The starting design is a 63-residue minibinder modelled against a toxin from Pseudomonadota, or possibly one domain of it.

Target sequence: MLELLVRPRARRDLKEIWRYTVQQWGAAQADQYLYDLDREIQELLKFPELGTPYEHVRAGYRRLHVKRHLVFYRRDGQRLEIVRVLHDAMDVKSHL

Starting binder: MDFEDLSDEQIDAALEEAEDDGVDFRFPPGSRHTLYDYMRLMLRFWLNGEDDDDVDEAWRALA

Predicted starting complex, target first:
Amino acid sequence: MLELLVRPRARRDLKEIWRYTVQQWGAAQADQYLYDLDREIQELLKFPELGTPYEHVRAGYRRLHVKRHLVFYRRDGQRLEIVRVLHDAMDVKSHL
Amino acid sequence: MDFEDLSDEQIDAALEEAEDDGVDFRFPPGSRHTLYDYMRLMLRFWLNGEDDDDVDEAWRALA
């Protein structure tokens, strides 16, 4: 079983995700979203090849699409590192 | 509502930023607590008006 590492920037990404979801949908929805995200990451620890290779941008990286976010990760021996968690699309409100 | 996907260049820049040093949150096999437990602690702190940095310190005391 792999060790999960959450890099500092990914930790900040997760904080931003729940802040947004709490503000938009309230604490119950935010809790459910984070629970589902964690479940997918637990599956990733069992099956680290679930994500799609992202070699054309950075060698060794893979990405997993979970709900509205892309989880960027890599495997280093017996460790699986979550490097970033980015939204799968840009919200148009930031353009106006 | 229009959405625009992140470009490969934007993603590459985002991944480059994440390669800086820092202290990882580690969840060894058999850990008593999960990433979900950490995120629930974040929620509690935010609802109480607590500082995000205090969350990380509190988490270390639990893990």

The binder's short strand pairs with a target strand, F25 and F27 making backbone hydrogen bonds to target V6 and L4. Its first helix sets I11 and L15 against target F72, with acidic neighbors reaching target R9, R58 and R84. Its second helix lays L35, M39 and L43 across target V6, L14 and W18.

All structures and binding effects described here are computed, and none has been measured. Each mutant is built on the parent, the best design so far, and swap positions always refer to the binder.

## Mutant 1

The swaps are E to M at position 4, V to M at 23 and D to F at 24. In the parent, E4 and V23 hydrogen-bond through their backbones to target M90 and R11, while D24 forms a salt bridge with target R7.

The mutant scores about level with the parent, which stays. F24 rests on target L5, R7 and E81, perhaps offsetting the lost polar contacts, while both methionines only graze the target.

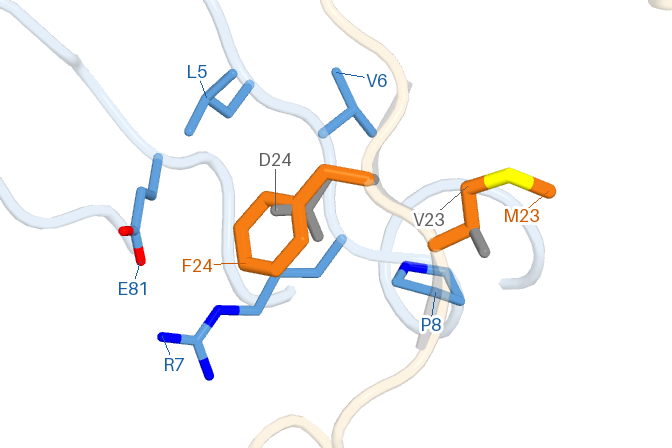
D to F at 24 and V to M at 23 near target L5, R7 and P8, with old side chains gray, new ones orange and target residues blue. These views use one predicted model apiece and draw its polar contacts as dashes; the text goes by what most predictions agree on, which may be fewer bonds.

## Mutant 2

This mutant changes E to Y at position 19, F to I at 25 and R to V at 26. E19 makes little contact, F25 pairs with target V6, and R26 bridges to target E3 while lying near the like-charged target R79.

No real change is predicted, so the parent stands. Y19 hydrogen-bonds to target Y61, and I25 keeps the strand pairing. V26 gives up both an attraction and a repulsion, which may cancel.

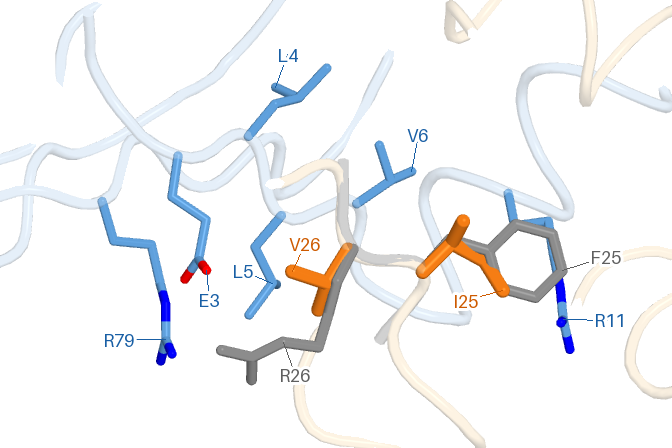
R to V at 26 and F to I at 25, with target E3, L5, V6 and R79.

## Mutant 3

Next come E to I at position 17, P to N at 28 and D to H at 52. E17 forms salt bridges with target R9 and R84, D52 does so with target R19, and P28 brushes target E3.

The result is a predicted loss, and the swaps are dropped. The binder cannot be placed reliably, though removing two acidic partners of target arginines is a plausible cause.

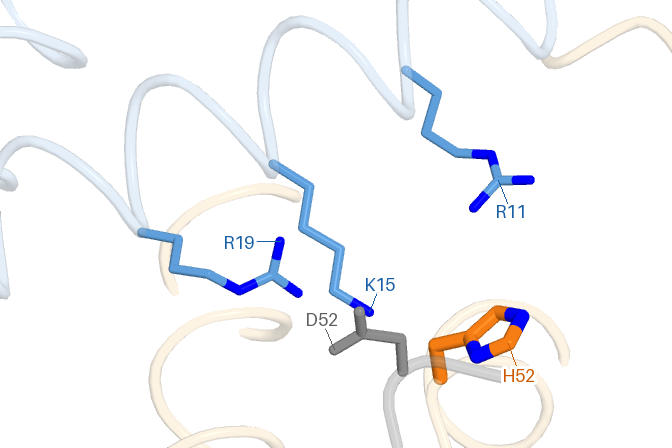
D to H at 52, with target R11, K15 and R19.

## Mutant 4

Here the swaps are D to V at position 8, F to Q at 27 and M to Y at 42. D8 hydrogen-bonds to target Y54 and H56, F27 leans on target L4 and V6, and M42 lies against target K15 and W18.

This mutant scores above the parent and replaces it. Q27 preserves the strand pairing and adds a hydrogen bond to target Q42, while Y42 lies along target R11 and K15. Either could outweigh the hydrogen bonds lost at position 8, but neither is tested alone.

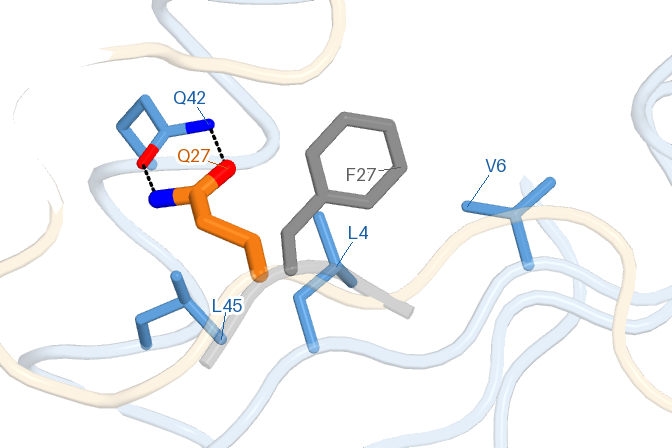
F to Q at 27, with target L4, V6, Q42 and L45.

## Mutant 5

Two peripheral residues change, E to A at position 16 and G to E at 22. E16 pairs with target R58, and G22 skims target R7 and P8.

The prediction is essentially unchanged, and the parent is kept. Neither new side chain makes much contact, suggesting that the salt bridge at 16 is dispensable.

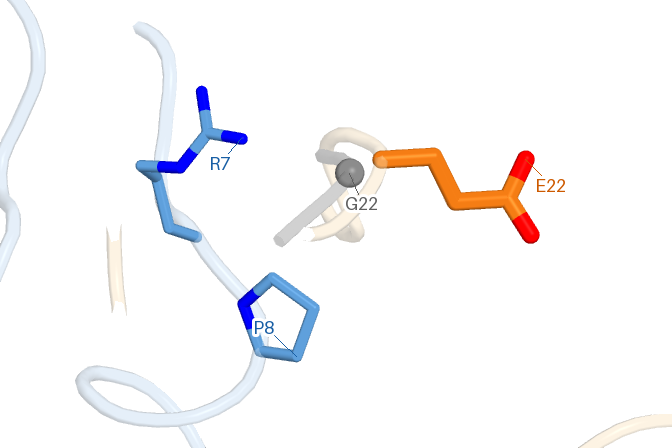
G to E at 22, with target R7 and P8.

## Mutant 6

This mutant combines A to E at position 14, E to D at 17 and Y to W at 42. The A14 backbone bonds to target R84, E17 pairs with target R9, and Y42 touches target R11 and K15.

The combination is expected to hurt and is set aside. E14 gains a salt bridge to target R84 and D17 keeps the one to target R9, but W42 moves from target R11 toward W18. Binder D24 also loses a backbone bond to target V6, so the larger ring may disturb the neighboring strand.

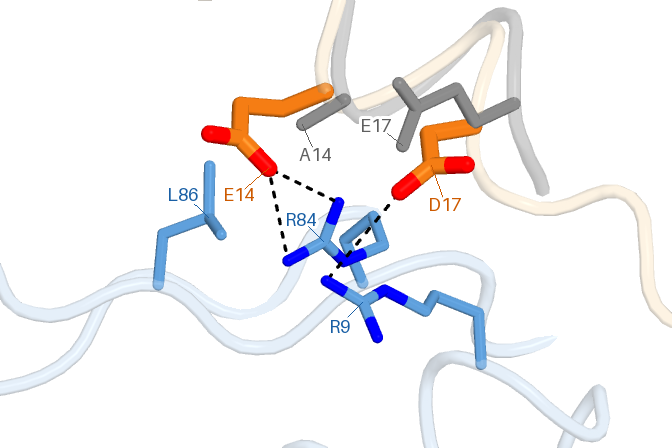
A to E at 14 and E to D at 17, with target R9, R84 and L86.

## Mutant 7

Two leucines turn polar, L to Q at position 6 and L to D at 15. L6 touches target L86, while L15 nestles among target Y54, R58, Y61, F72 and R84.

The mutant scores below the parent and is discarded. The binder shifts, with Q6 meeting target H95 and D15 bonding to target R7 and Y61. A short, charged side chain probably cannot replace leucine in this aromatic patch.

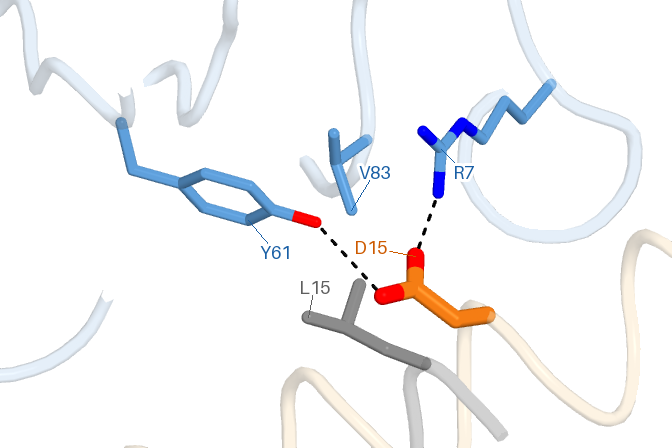
L to D at 15 near target R7, Y61 and V83, with the old binder laid onto the new pose.

## Mutant 8

The swaps are L to Y at position 6, I to L at 11 and L to R at 35. L6 contacts target L86, I11 sits on target Y54 and F72, and L35 covers target V6 and L14.

A large predicted loss leaves the parent in place. No dependable pose emerges. Forcing a charge into the nonpolar site at 35 is a likely cause, although the other swaps may contribute.

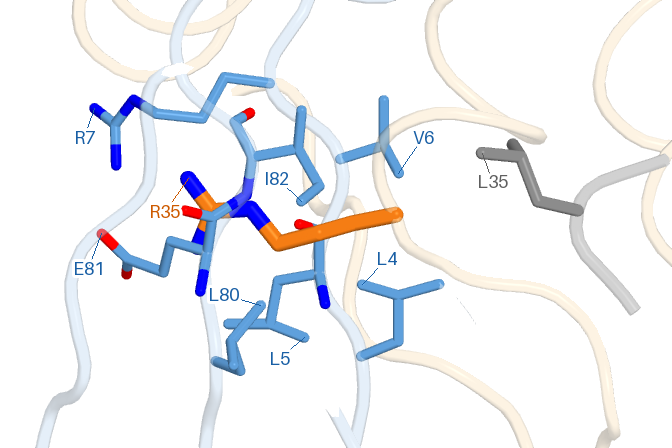
L to R at 35 near target L4, V6 and I82, with the mutant laid onto the parent's pose.

## Mutant 9

This mutant pairs M to Q at position 1 with L to A at 35. M1 has no lasting contact, whereas L35 rests on target V6 and L14.

It scores far below the parent and is dropped, again without a reliable pose. Since position 1 lies outside the interface, L35 is strongly implicated. The site appears to need nonpolar bulk, with alanine too small and arginine too polar.

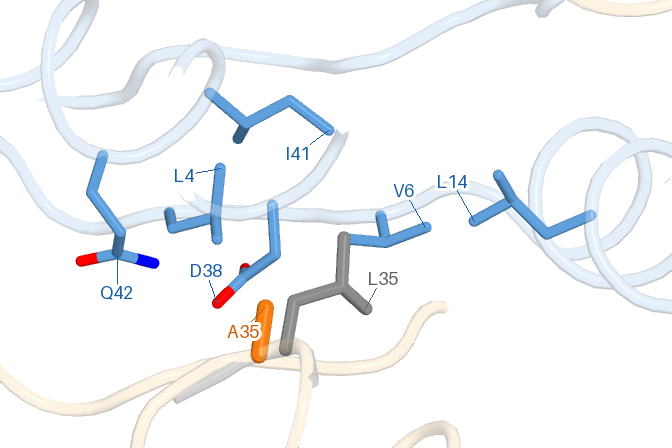
L to A at 35, with target L4, V6, L14 and I41.

## Mutant 10

Now the swaps are V to G at position 23, F to Y at 25 and Y to F at 36. V23 touches target L5, F25 lies on target V6, and Y36 hydrogen-bonds to target D31 while resting on target L34, Y35 and D38.

Together they are expected to hurt, so none is kept. G23 loses most of its contact, Y25 retains the strand pairing, and F36 lacks the bond to target D31. A looser loop or a poorly accommodated hydroxyl at 25 could also be responsible.

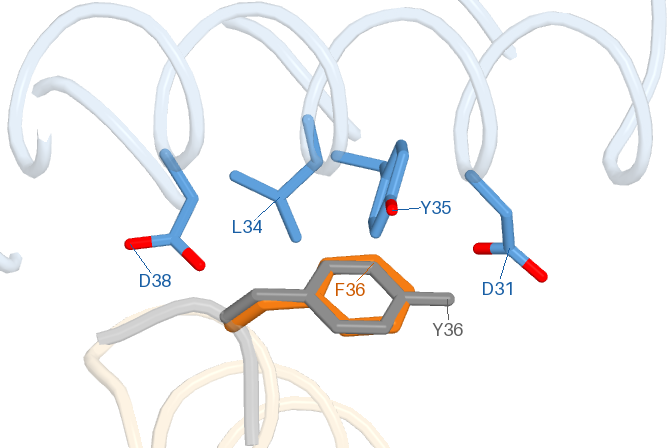
Y to F at 36, with target D31, L34, Y35 and D38.

## Mutant 11

This mutant carries D to V at position 24 and R to K at 40. D24 pairs with the backbone of target V6 and forms a salt bridge with target R11, while R40 bridges to target D31.

A predicted gain makes it the new parent. K40 keeps its salt bridge, and V24 keeps the pairing while adding nonpolar contact with target V6. Valine's preference for strands may more than repay the lost charge pair.

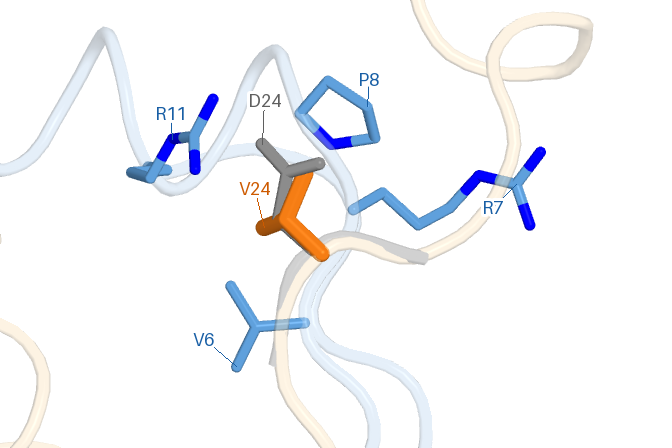
D to V at 24, with target V6, R7, P8 and R11.

## Mutant 12

The swaps are D to E at position 21 and Y to H at 42. D21 touches target P8, and Y42 spans target R11 and K15.

The mutant scores below the parent, which is retained. E21 reaches target R9 with a salt bridge and a hydrogen bond, but H42 loses target K15, and binder T34 lets go of target D38 and Q42. These losses apparently outweigh the new bonds.

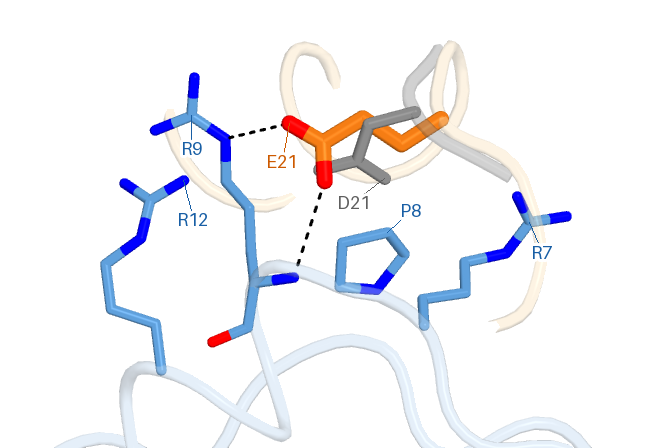
D to E at 21, with target R7, P8, R9 and R12.

## Mutant 13

Here Q to E at position 10 joins F to W at 25 and L to G at 43. Q10 has no regular partner, F25 sits on target V6, and L43 meets target K15 and W18.

The predicted loss is large, and the swaps are discarded. E10 stays free and W25 keeps the old contacts, but G43 hardly reaches target W18. Glycine removes nonpolar surface and may weaken the helix, though strain from the larger W25 cannot be excluded.

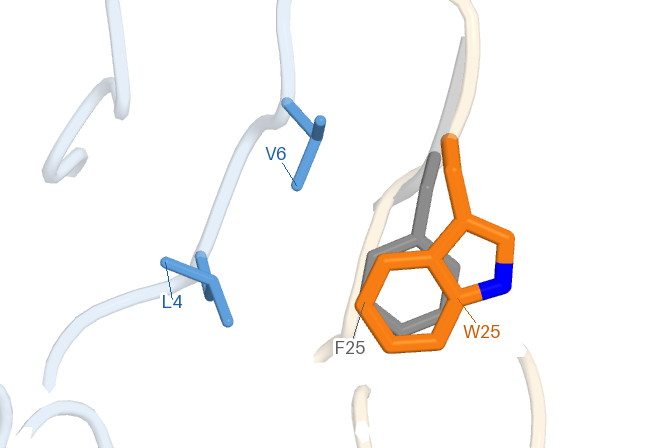
F to W at 25, with target L4 and V6.

## Mutant 14

This mutant makes the swaps V to D at position 8, E to A at 16 and L to I at 43. V8 touches target V57, E16 now only brushes target R58, and L43 contacts target K15 and W18.

The set is expected to help and is carried forward. D8 regains its hydrogen bonds to target Y54 and H56, A16 remains marginal, and I43 still covers target W18. The restored bonds may explain the gain, hinting that V8 was merely a passenger in mutant 4.

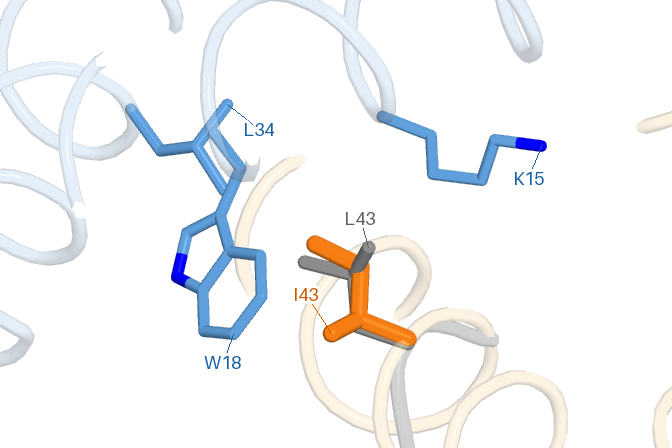
L to I at 43, with target K15, W18 and L34.

## Mutant 15

The swaps are A to I at position 18, M to L at 39 and K to R at 40. A18 fits against target R7, R9 and R84, M39 spans target R11, L14 and K15, and K40 pairs with target D31.

This mutant scores below the parent and is not kept. I18 reaches target V83, but its neighbor E19 loses bonds to target R58 and Y61, possibly through crowding. L39 trades target R11 and K15 for L34, and R40 loses the salt bridge. Arginine formed that bridge earlier, so the accompanying swaps may be displacing it.

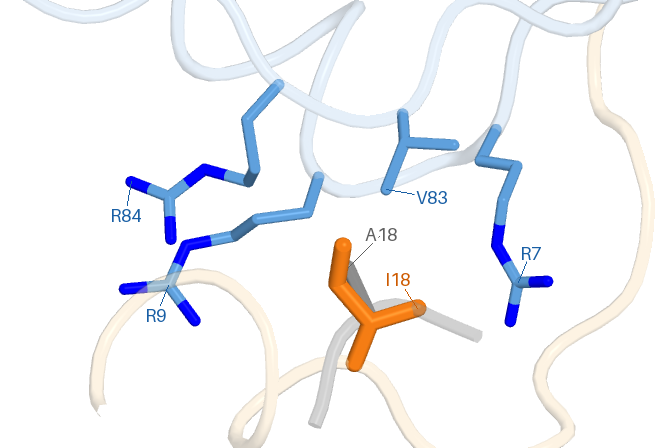
A to I at 18, with target R7, R9, V83 and R84.

## Mutant 16

This mutant has D to S at position 21 and Y to F at 36. D21 touches target P8. Y36 rests on target L34, Y35 and D38, with no hydrogen bond to target D31 in this parent.

It scores above the parent and takes its place. Both new residues keep the old contacts, which leaves the gain largely unexplained, although an unpartnered hydroxyl may be cheap to remove. The same swap at 36 appears in mutant 10, whose predicted loss may therefore reflect its other swaps or its different parent.

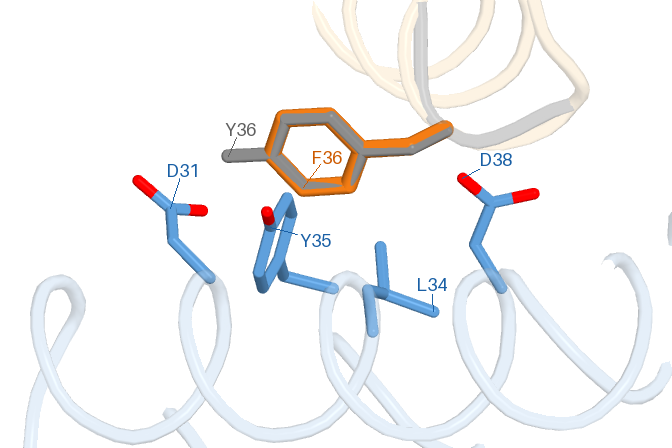
Y to F at 36, beside target D31, L34, Y35 and D38.

## What the target favors

Mutant 16 is the best design overall, scoring far above the start with a confidently predicted interface. It differs from the start by A16, S21, V24, Q27, F36, K40, Y42 and I43.

Final binder: MDFEDLSDEQIDAALAEAEDSGVVFRQPPGSRHTLFDYMKLYIRFWLNGEDDDDVDEAWRALA

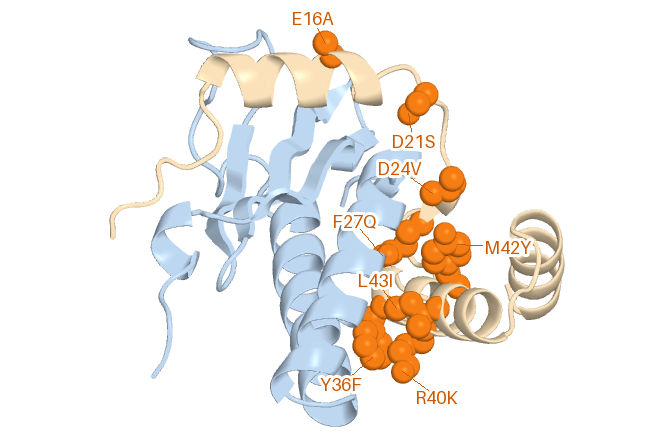
The final complex, with the target pale blue, the binder pale orange and side chains that differ from the start as orange spheres.

The predictions favor a binder strand paired with target L4 and V6, carrying valine at 24, a nonpolar residue such as phenylalanine or isoleucine at 25, and glutamine at 27 to reach target Q42. On the second helix, the clearest preference is for leucine at 35, against target V6 and L14. The best design supports it with phenylalanine at 36, methionine at 39, lysine at 40 facing target D31, tyrosine at 42 along target R11 and K15, and a branched nonpolar residue at 43 on target W18.

On the first helix, the predictions favor nonpolar I11 and L15 on the target's aromatic patch and a small residue at 18. Around them, acids at 8, 12, 17 and 19 meet the target's tyrosines and arginines.

The swaps to avoid are those that shrink or charge the nonpolar anchors, as seen at 15, 35 and 43, though each was tested alongside other changes. An added salt bridge is no assurance of a predicted gain when nonpolar contact or strand pairing suffers.